# Design review: a minibinder for a Bacteroidota DUF493 protein

## The starting design and how it sits

The target is a DUF493 domain-containing protein from Bacteroidota, possibly a single domain of it. Every structure and binding outcome here comes from prediction, not experiment.

Target sequence: MKQDFEGLRKKLYKISFPDLYLFKFIVKSDVKKIAQIEALFNSDNAQIRLTESSKGTFVSISVKEIMLSSDEIINIYIQSSKIEGVIAL

Starting design: SESEEFKEILSILINILKYLVREEKLSKINEKTIEDLTNVSMAMLEIADELEEEGYDINSPEARAAFFRRLGAYIRRAAARQ

The two are predicted to dock like this:
């Protein structure tokens, strides 16, 4: 069953684009998974910050990037969902 | 069964946090709140992982009690930093 992004798409309809959108992800601390998330974005324009959990088992990845449409935002969520163990907030 | 009840509760809590973070992002009112909710989500996941590593049956009453005790301690520490 396809993950339900249609509810999110409806909420994004209210945004005027271009928009500086904030993505938040949580993954187990794994250099490969972090790199996979970062690769979804344009490294020249994305503002990326990492924050570790108290014991370093998990990391949150915050990405601010200018998005030109709701479809671009939804595509990021879809691509991140293909990475095992990634929680997209 | 009751043994799966805790996993369902954790899933519901994570889904509630996802909803709240997404609503805050759309409003653009308070990035601090978004960060706090993200950190609570990470704490919940880390506590659950710690309990499994310590050998708890994650669906046991003992695991549930330990989870909420540790989560409560985390929240109190985070509030004290204010």
């Amino acid at each position: 069953m396809k993950q339900d992004f249609e509810g999110l798409r409806k909420k994004l309809y209210k945004i005027s684009f271009p928009d500086l959108y904030l993505f938040k992800f949580i993954v187990k601390s794994d250099v490969k998974k972090i790199a996979q998330i970062e690769a979804l974005f344009n490294s020249d324009n994305a503002q990326i910050r990492l924050t570790e959990s108290s014991k370093g088992t998990f990391v949150s990845i915050s990405v601010k990037e200018i998005m030109l449409s709701s479809d671009e935002i939804i595509n990021i969520y879809i691509q991140s969902s293909k990475i095992e163990g990634v929680i997209a907030l | 069964s009751e043994s799966e009840e805790f996993k369902e509760i954790l899933s519901i809590l994570i889904n509630i946090l996802k909803y709240l973070v997404r609503e805050e992002k759309l409003s653009k009112i308070n990035e601090k709140t978004i960060e706090d909710l993200t950190n609570v989500s990470m704490a919940m996941l880390e506590i659950a992982d710690e309990l499994e590593e310590e050998g708890y049956d994650i669906n046991s009453p003992e695991a549930r009690a330990a989870f909420f005790r540790r989560l409560g301690a985390y929240i109190r520490r985070a509030a004290a930093r204010q």

The 82-residue binder meets the target with two helices. Helix 1 covers the target's C-terminal L89 and reaches across to target K11 and I15. Helix 2 lies on the target's strands, around I26 and F58, and extends to the loop from S53 to T57. Salt bridges line the edges. All mutations are in the binder, and each candidate is built from the running best and compared with it.

## The target's C-terminus and strand face

The first candidate is R22Q/M42W. Binder R22 hydrogen-bonds to the backbone of target A88 and packs on L89, while binder M42 lies among target I26, T51, E52, S53, F58, V59 and S60. The candidate ranks far worse, with no reliable binding pose. Tryptophan may be too bulky, but the loss of arginine could also be responsible.

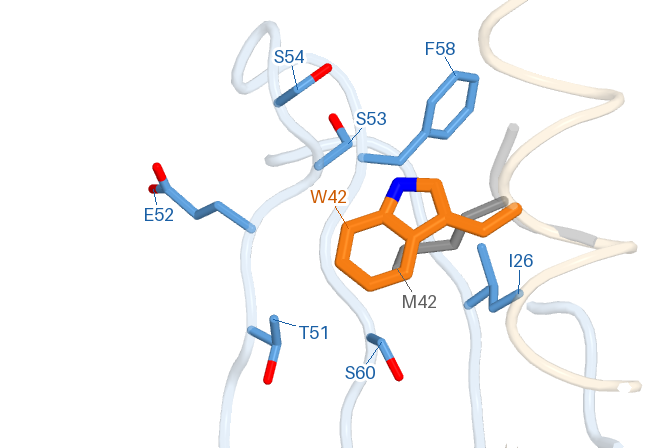
M42W beside target I26, F58 and S60, with the old side chain gray, the new one orange and target residues blue. These views use one predicted model apiece and draw its polar contacts as dashes; the discussion ignores those that don't recur across predictions.

K18I/L26E replaces a lysine resting on target L89 and a leucine against target K11 and I15. Predicted affinity increases, and this becomes the running best. Binder I18 touches target I87 as well as L89, and binder E26 forms salt bridges with target K11 and K14. Either the wider nonpolar contact or the charge pairing could help.

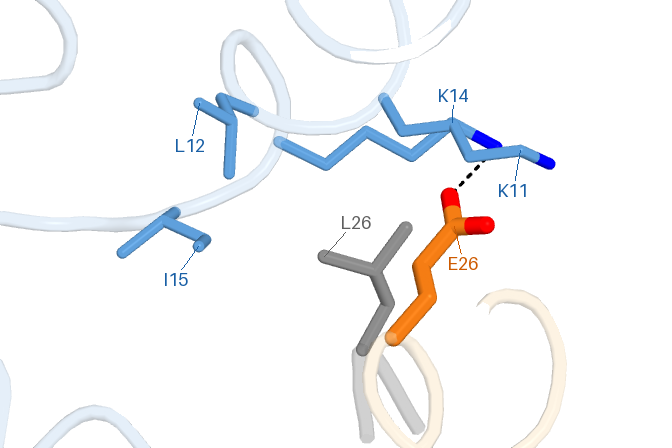
L26E with target K11, K14 and I15.

R22S/M42S puts serine in place of both the arginine at the target's C-terminus and the methionine on its strands. The pair is predicted to be very harmful, and no dependable pose emerges. Serine is probably too short to span either gap.

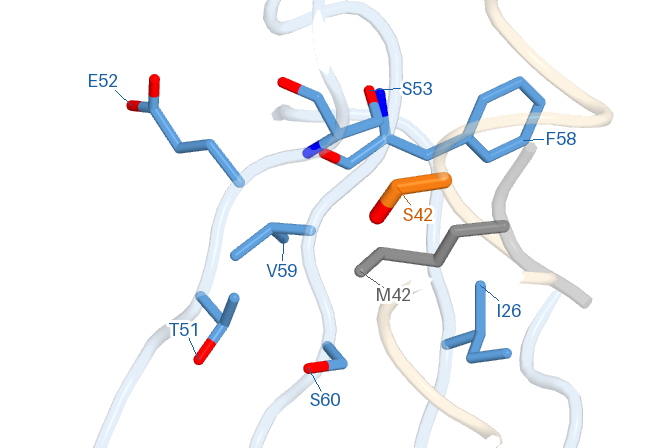
M42S laid onto the earlier pose, near target I26, F58 and S60.

R22E/M42L changes the same two residues, giving up the donor to the target A88 backbone and the unbranched chain beside target F58. It ranks much worse. Binder E22 only grazes the target, and binder L42 keeps target I26 and F58 but loses T51 and E52. Glutamate cannot donate arginine's hydrogen bond, and leucine may lack methionine's reach.

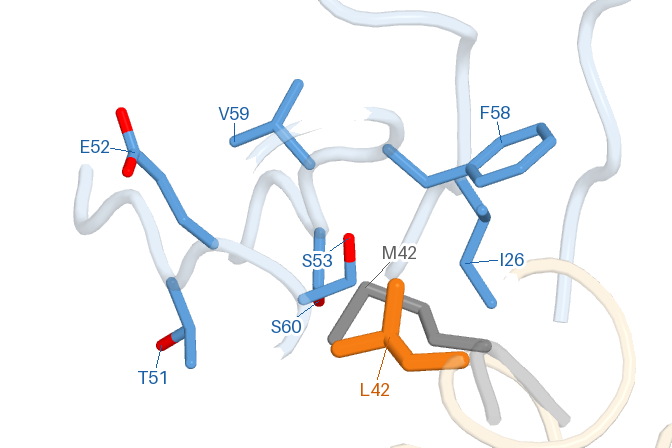
M42L among target I26, T51, E52 and F58.

## Helix 1 and the turn into helix 2

V21I/E26L/I29K alters a valine on target L89, the glutamate paired with target K11 and K14, and a loop residue with no steady target contact. Predicted affinity increases greatly, and all three mutations join the running best. Binder I21 stays on target L89, binder L26 returns to target K11 and I15, and binder K29 remains clear of the target. Binder K28 regains a hydrogen bond to the target L20 backbone, lost with K18I/L26E. The extra carbon at position 21 may improve packing, though its effect is not isolated; the salt bridges at position 26 appear dispensable.

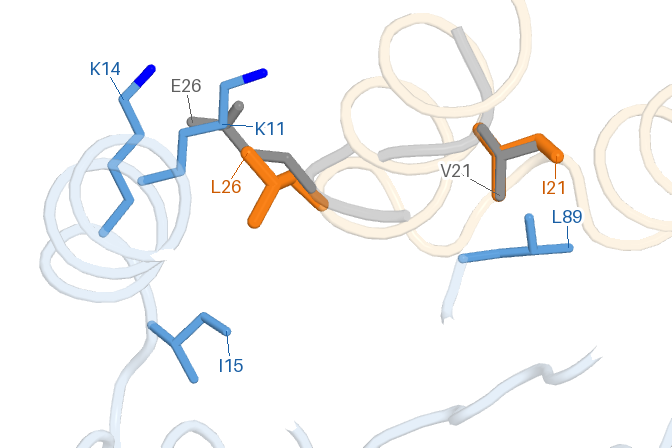
E26L and V21I with target K11, K14, I15 and L89.

I21L/I34K changes the isoleucines that rest on target L89 and on target L22 and K24, respectively. The result ranks far worse and cannot be placed confidently. A lysine beside target K24 may be repelled, or leucine may fit position 21 poorly.

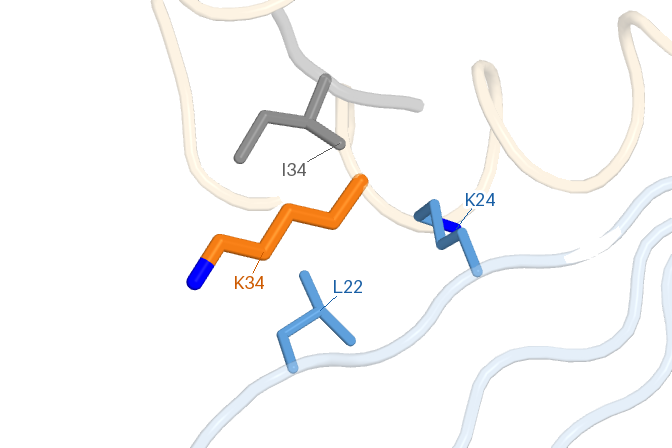
I34K laid onto the earlier pose, beside target L22 and K24.

I21A/M42Y/E50W touches the contact with target L89, the methionine on the strands and a salt bridge to target K55. Predicted affinity decreases sharply, and the pose is uncertain. Alanine could leave a gap while the aromatic rings crowd their sites.

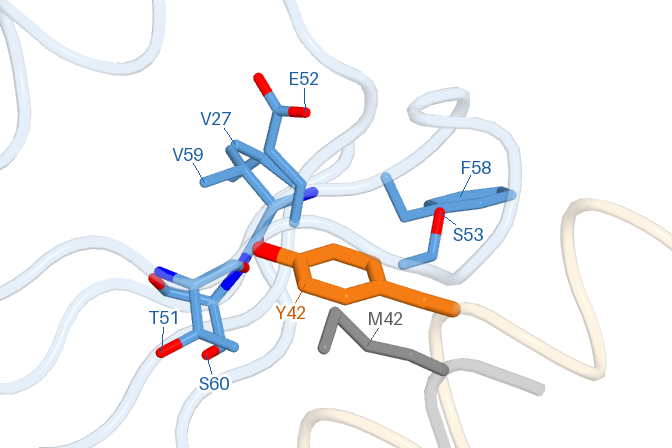
M42Y laid onto the earlier pose, near target T51, F58 and S60.

In R22M/E23K/E31N/I34E, the outgoing arginine contacts target L8, A88 and L89, the glutamates pair with target K11 and K64, and the isoleucine covers target L22 and K24. The set is predicted to be strongly harmful, with no settled pose. Removing the backbone hydrogen bond and facing target K11 with another lysine are both plausible causes.

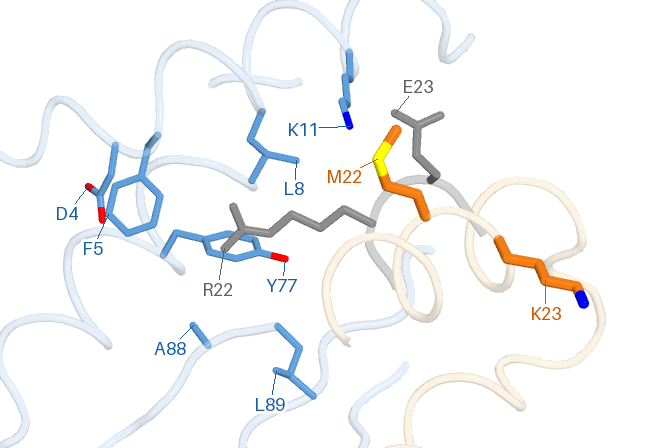
R22M and E23K laid onto the earlier pose, with target L8, K11, A88 and L89.

## Helix 2 across the strands

I18G/E35M/M42Q replaces an isoleucine on target L89, a glutamate brushing target T51 and the methionine between target I26 and F58. It ranks far worse, without a trustworthy pose. Glycine may loosen helix 1, and glutamine brings a polar tip to a partly nonpolar site.

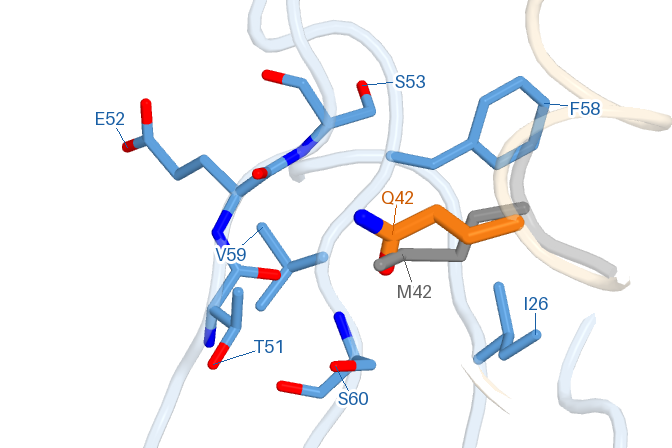
M42Q near target I26, F58 and S60.

T38Y/Y74E changes a threonine tucked against target K24, I26 and L89, and a helix 3 tyrosine that just reaches target S54. Predicted affinity decreases steeply, and the binder finds no clear position. The threonine's space may be too small for a ring, although losing Y74 could also disturb the binder's fold.

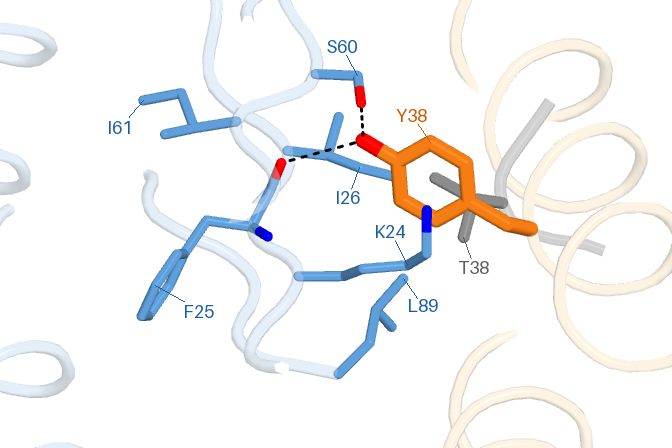
T38Y with target K24, I26 and L89.

Y19Q/E23D/E31D/I34L covers a light contact and a salt bridge with target K11, the bridge to target K64, and the packing on target L22 and K24. It is predicted to be harmless but ranks about the same, so it is not adopted. Binder D23 still pairs with target K11, binder D31 loses its partner, and binder L34 keeps only target K24. These edge contacts seem to have some slack.

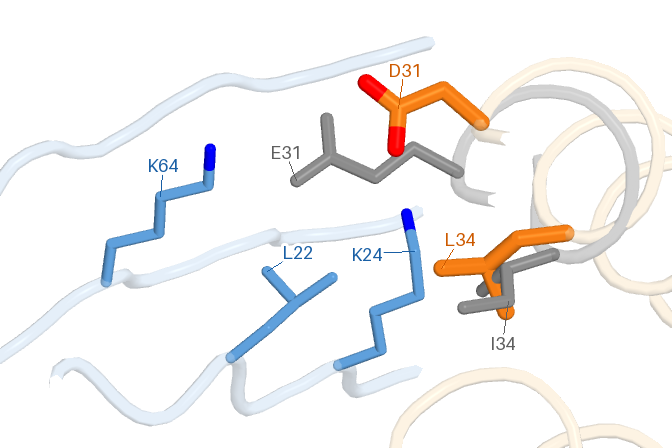
I34L and E31D with target L22, K24 and K64.

I14V/R22K/E23S/M42V changes a residue away from the target, along with those contacting the target's A88 backbone, K11 and strand face. It ranks much worse. Binder K22 keeps target L89 but loses the hydrogen bond, binder S23 makes no steady contact, and binder V42 reaches only target I26 and S53. Positive charge at position 22 and nonpolar character at 42 do not seem sufficient in this combination.

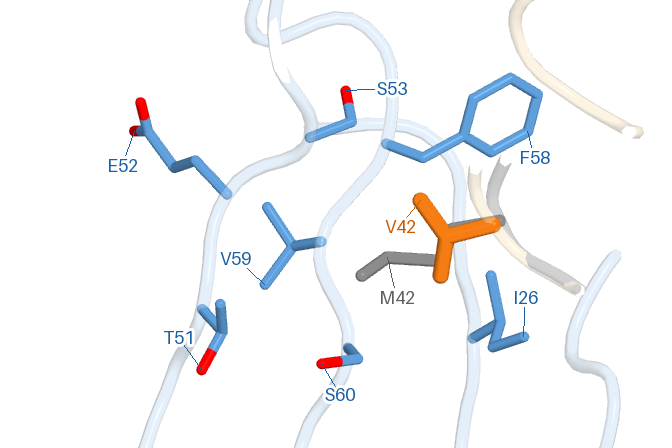
M42V among target I26, S53, F58 and S60.

## Helix 2 and the target's S53–T57 loop

L26I/E31R/L45I/E46D alters leucines on target K11 and I15 and on target F58 and I87, plus the bridge to target K64. It also shortens binder E46, which hydrogen-bonds to target S53, T57 and the backbone from S54 to T57. The combination is predicted to be very harmful. Both isoleucines keep their packing, but binder R31 has no partner, binder D46 merely touches target K55, and binder D49 loses its bridge to target K28. Aspartate is probably too short to reach the loop's hydrogen-bond donors.

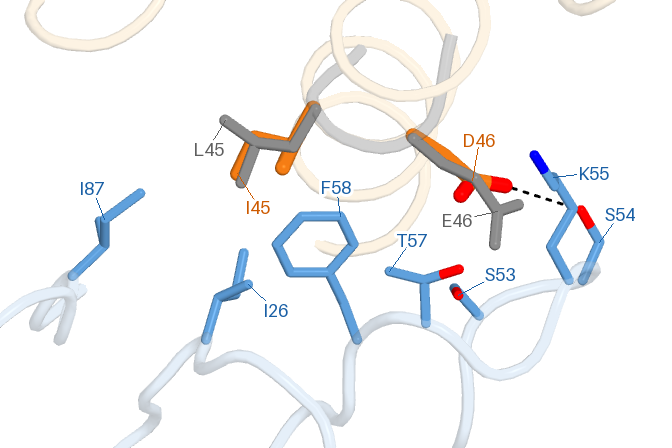
E46D and L45I with target S53, K55, T57, F58 and I87.

E31R/M42I/E46N replaces the partner of target K64, the methionine on the strands and the glutamate in the loop. Predicted affinity decreases heavily, and no convincing pose remains. Asparagine is both shorter than glutamate and uncharged, which may matter, but the other mutations also put contacts at risk.

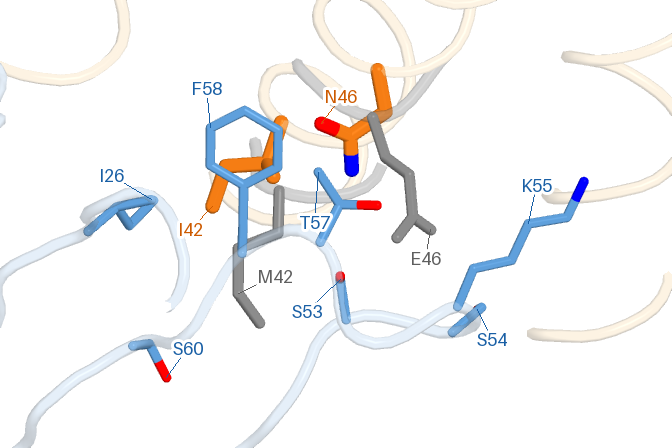
E46N and M42I laid onto the earlier pose, near target I26, S53, T57 and F58.

L26A/V40L/S41L/A48I changes the leucine on target K11 and I15, a serine just touching target I26, and two residues without steady target contacts. It ranks better, and all four mutations pass into the running best. Binder L41 now packs on target I26, while binder A26 only brushes target K11. Extra nonpolar cover on the strand may help, as might better packing within the binder from L40 and I48, which stay off the target.

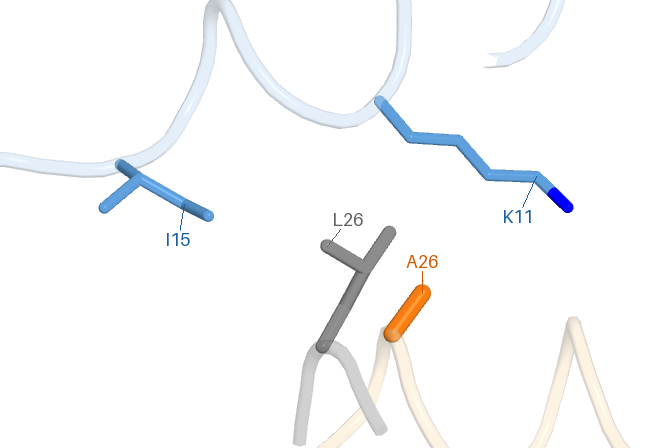
L26A beside target K11 and I15.

M42I/E46L replaces the methionine spanning target I26 to S60 and the glutamate bonded to the target loop. It ranks far worse. Binder I42 retains only target I26, and binder L46 packs on target K55, T57 and F58 without hydrogen bonds. Filling the space at the loop is apparently not enough, though the reduced packing at position 42 may share the blame.

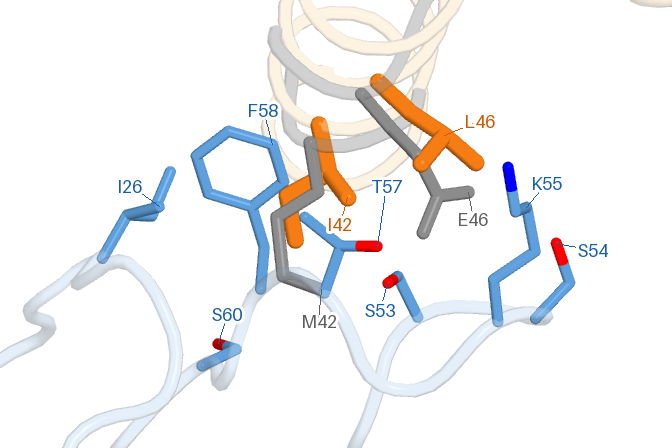
E46L and M42I with target I26, K55, T57 and F58.

E35V/E50D changes one glutamate that skims target T51 and another paired with target K55. Predicted affinity is essentially unchanged, and the running best stays. Binder V35 makes no steady contact, while binder D50 keeps the salt bridge, probably because a flexible lysine can adjust to a shorter acid.

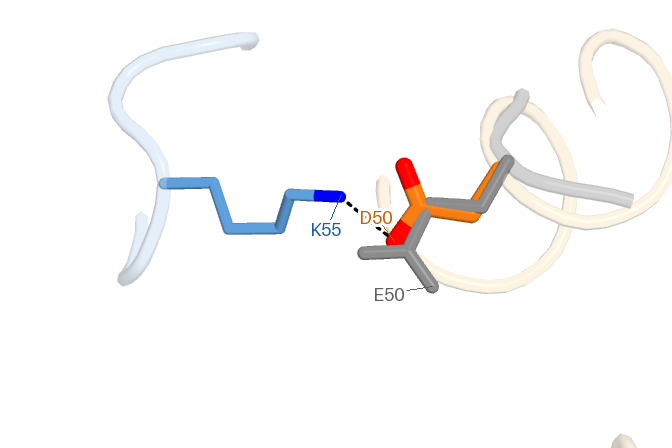
E50D beside target K55.

## The resulting design

The best design overall carries K18I/V21I/L26A/I29K/V40L/S41L/A48I. It ranks far better than the start, and its predicted interface is confident.

Final sequence: SESEEFKEILSILINILIYLIREEKASKKNEKTIEDLTNLLMAMLEIIDELEEEGYDINSPEARAAFFRRLGAYIRRAAARQ

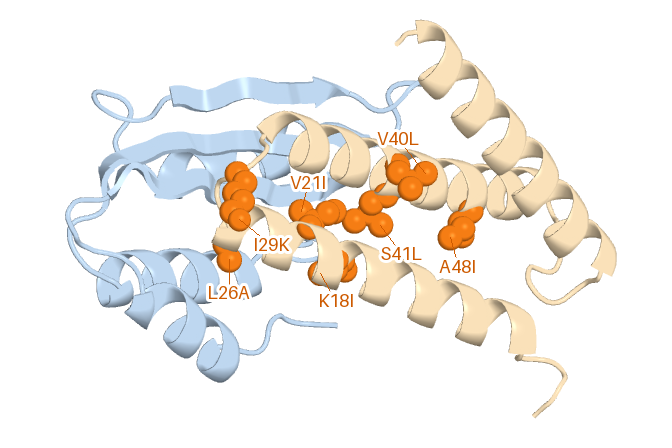
The final complex, with the target pale blue, the binder pale orange and side chains that differ from the start as orange spheres.

## What this target wants

The predictions favor keeping binder M42 across the target's strands, E46 hydrogen-bonded into the S53–T57 loop, and R22 on the target A88 backbone. Every candidate that replaces one of them ranks far worse, though none changes one alone. Binder K25, bonded to the target L22 and L89 backbones and to Y77, is never varied.

Around these, the predictions favor nonpolar side chains: isoleucines at binder positions 18 and 21 over target L89, and leucine at 41 on target I26, each introduced alongside other mutations. Binder position 26 is permissive, with glutamate, leucine and alanine all appearing in improved designs. Either acid seems to serve at binder positions 23 and 50, facing target K11 and K55.

The predictions argue against shorter, branched or aromatic replacements for binder M42, and against shortening or neutralizing binder E46. More tentatively, they disfavor a large ring at binder position 38 and positive charge at binder positions 23, 31 and 34, which face target lysines.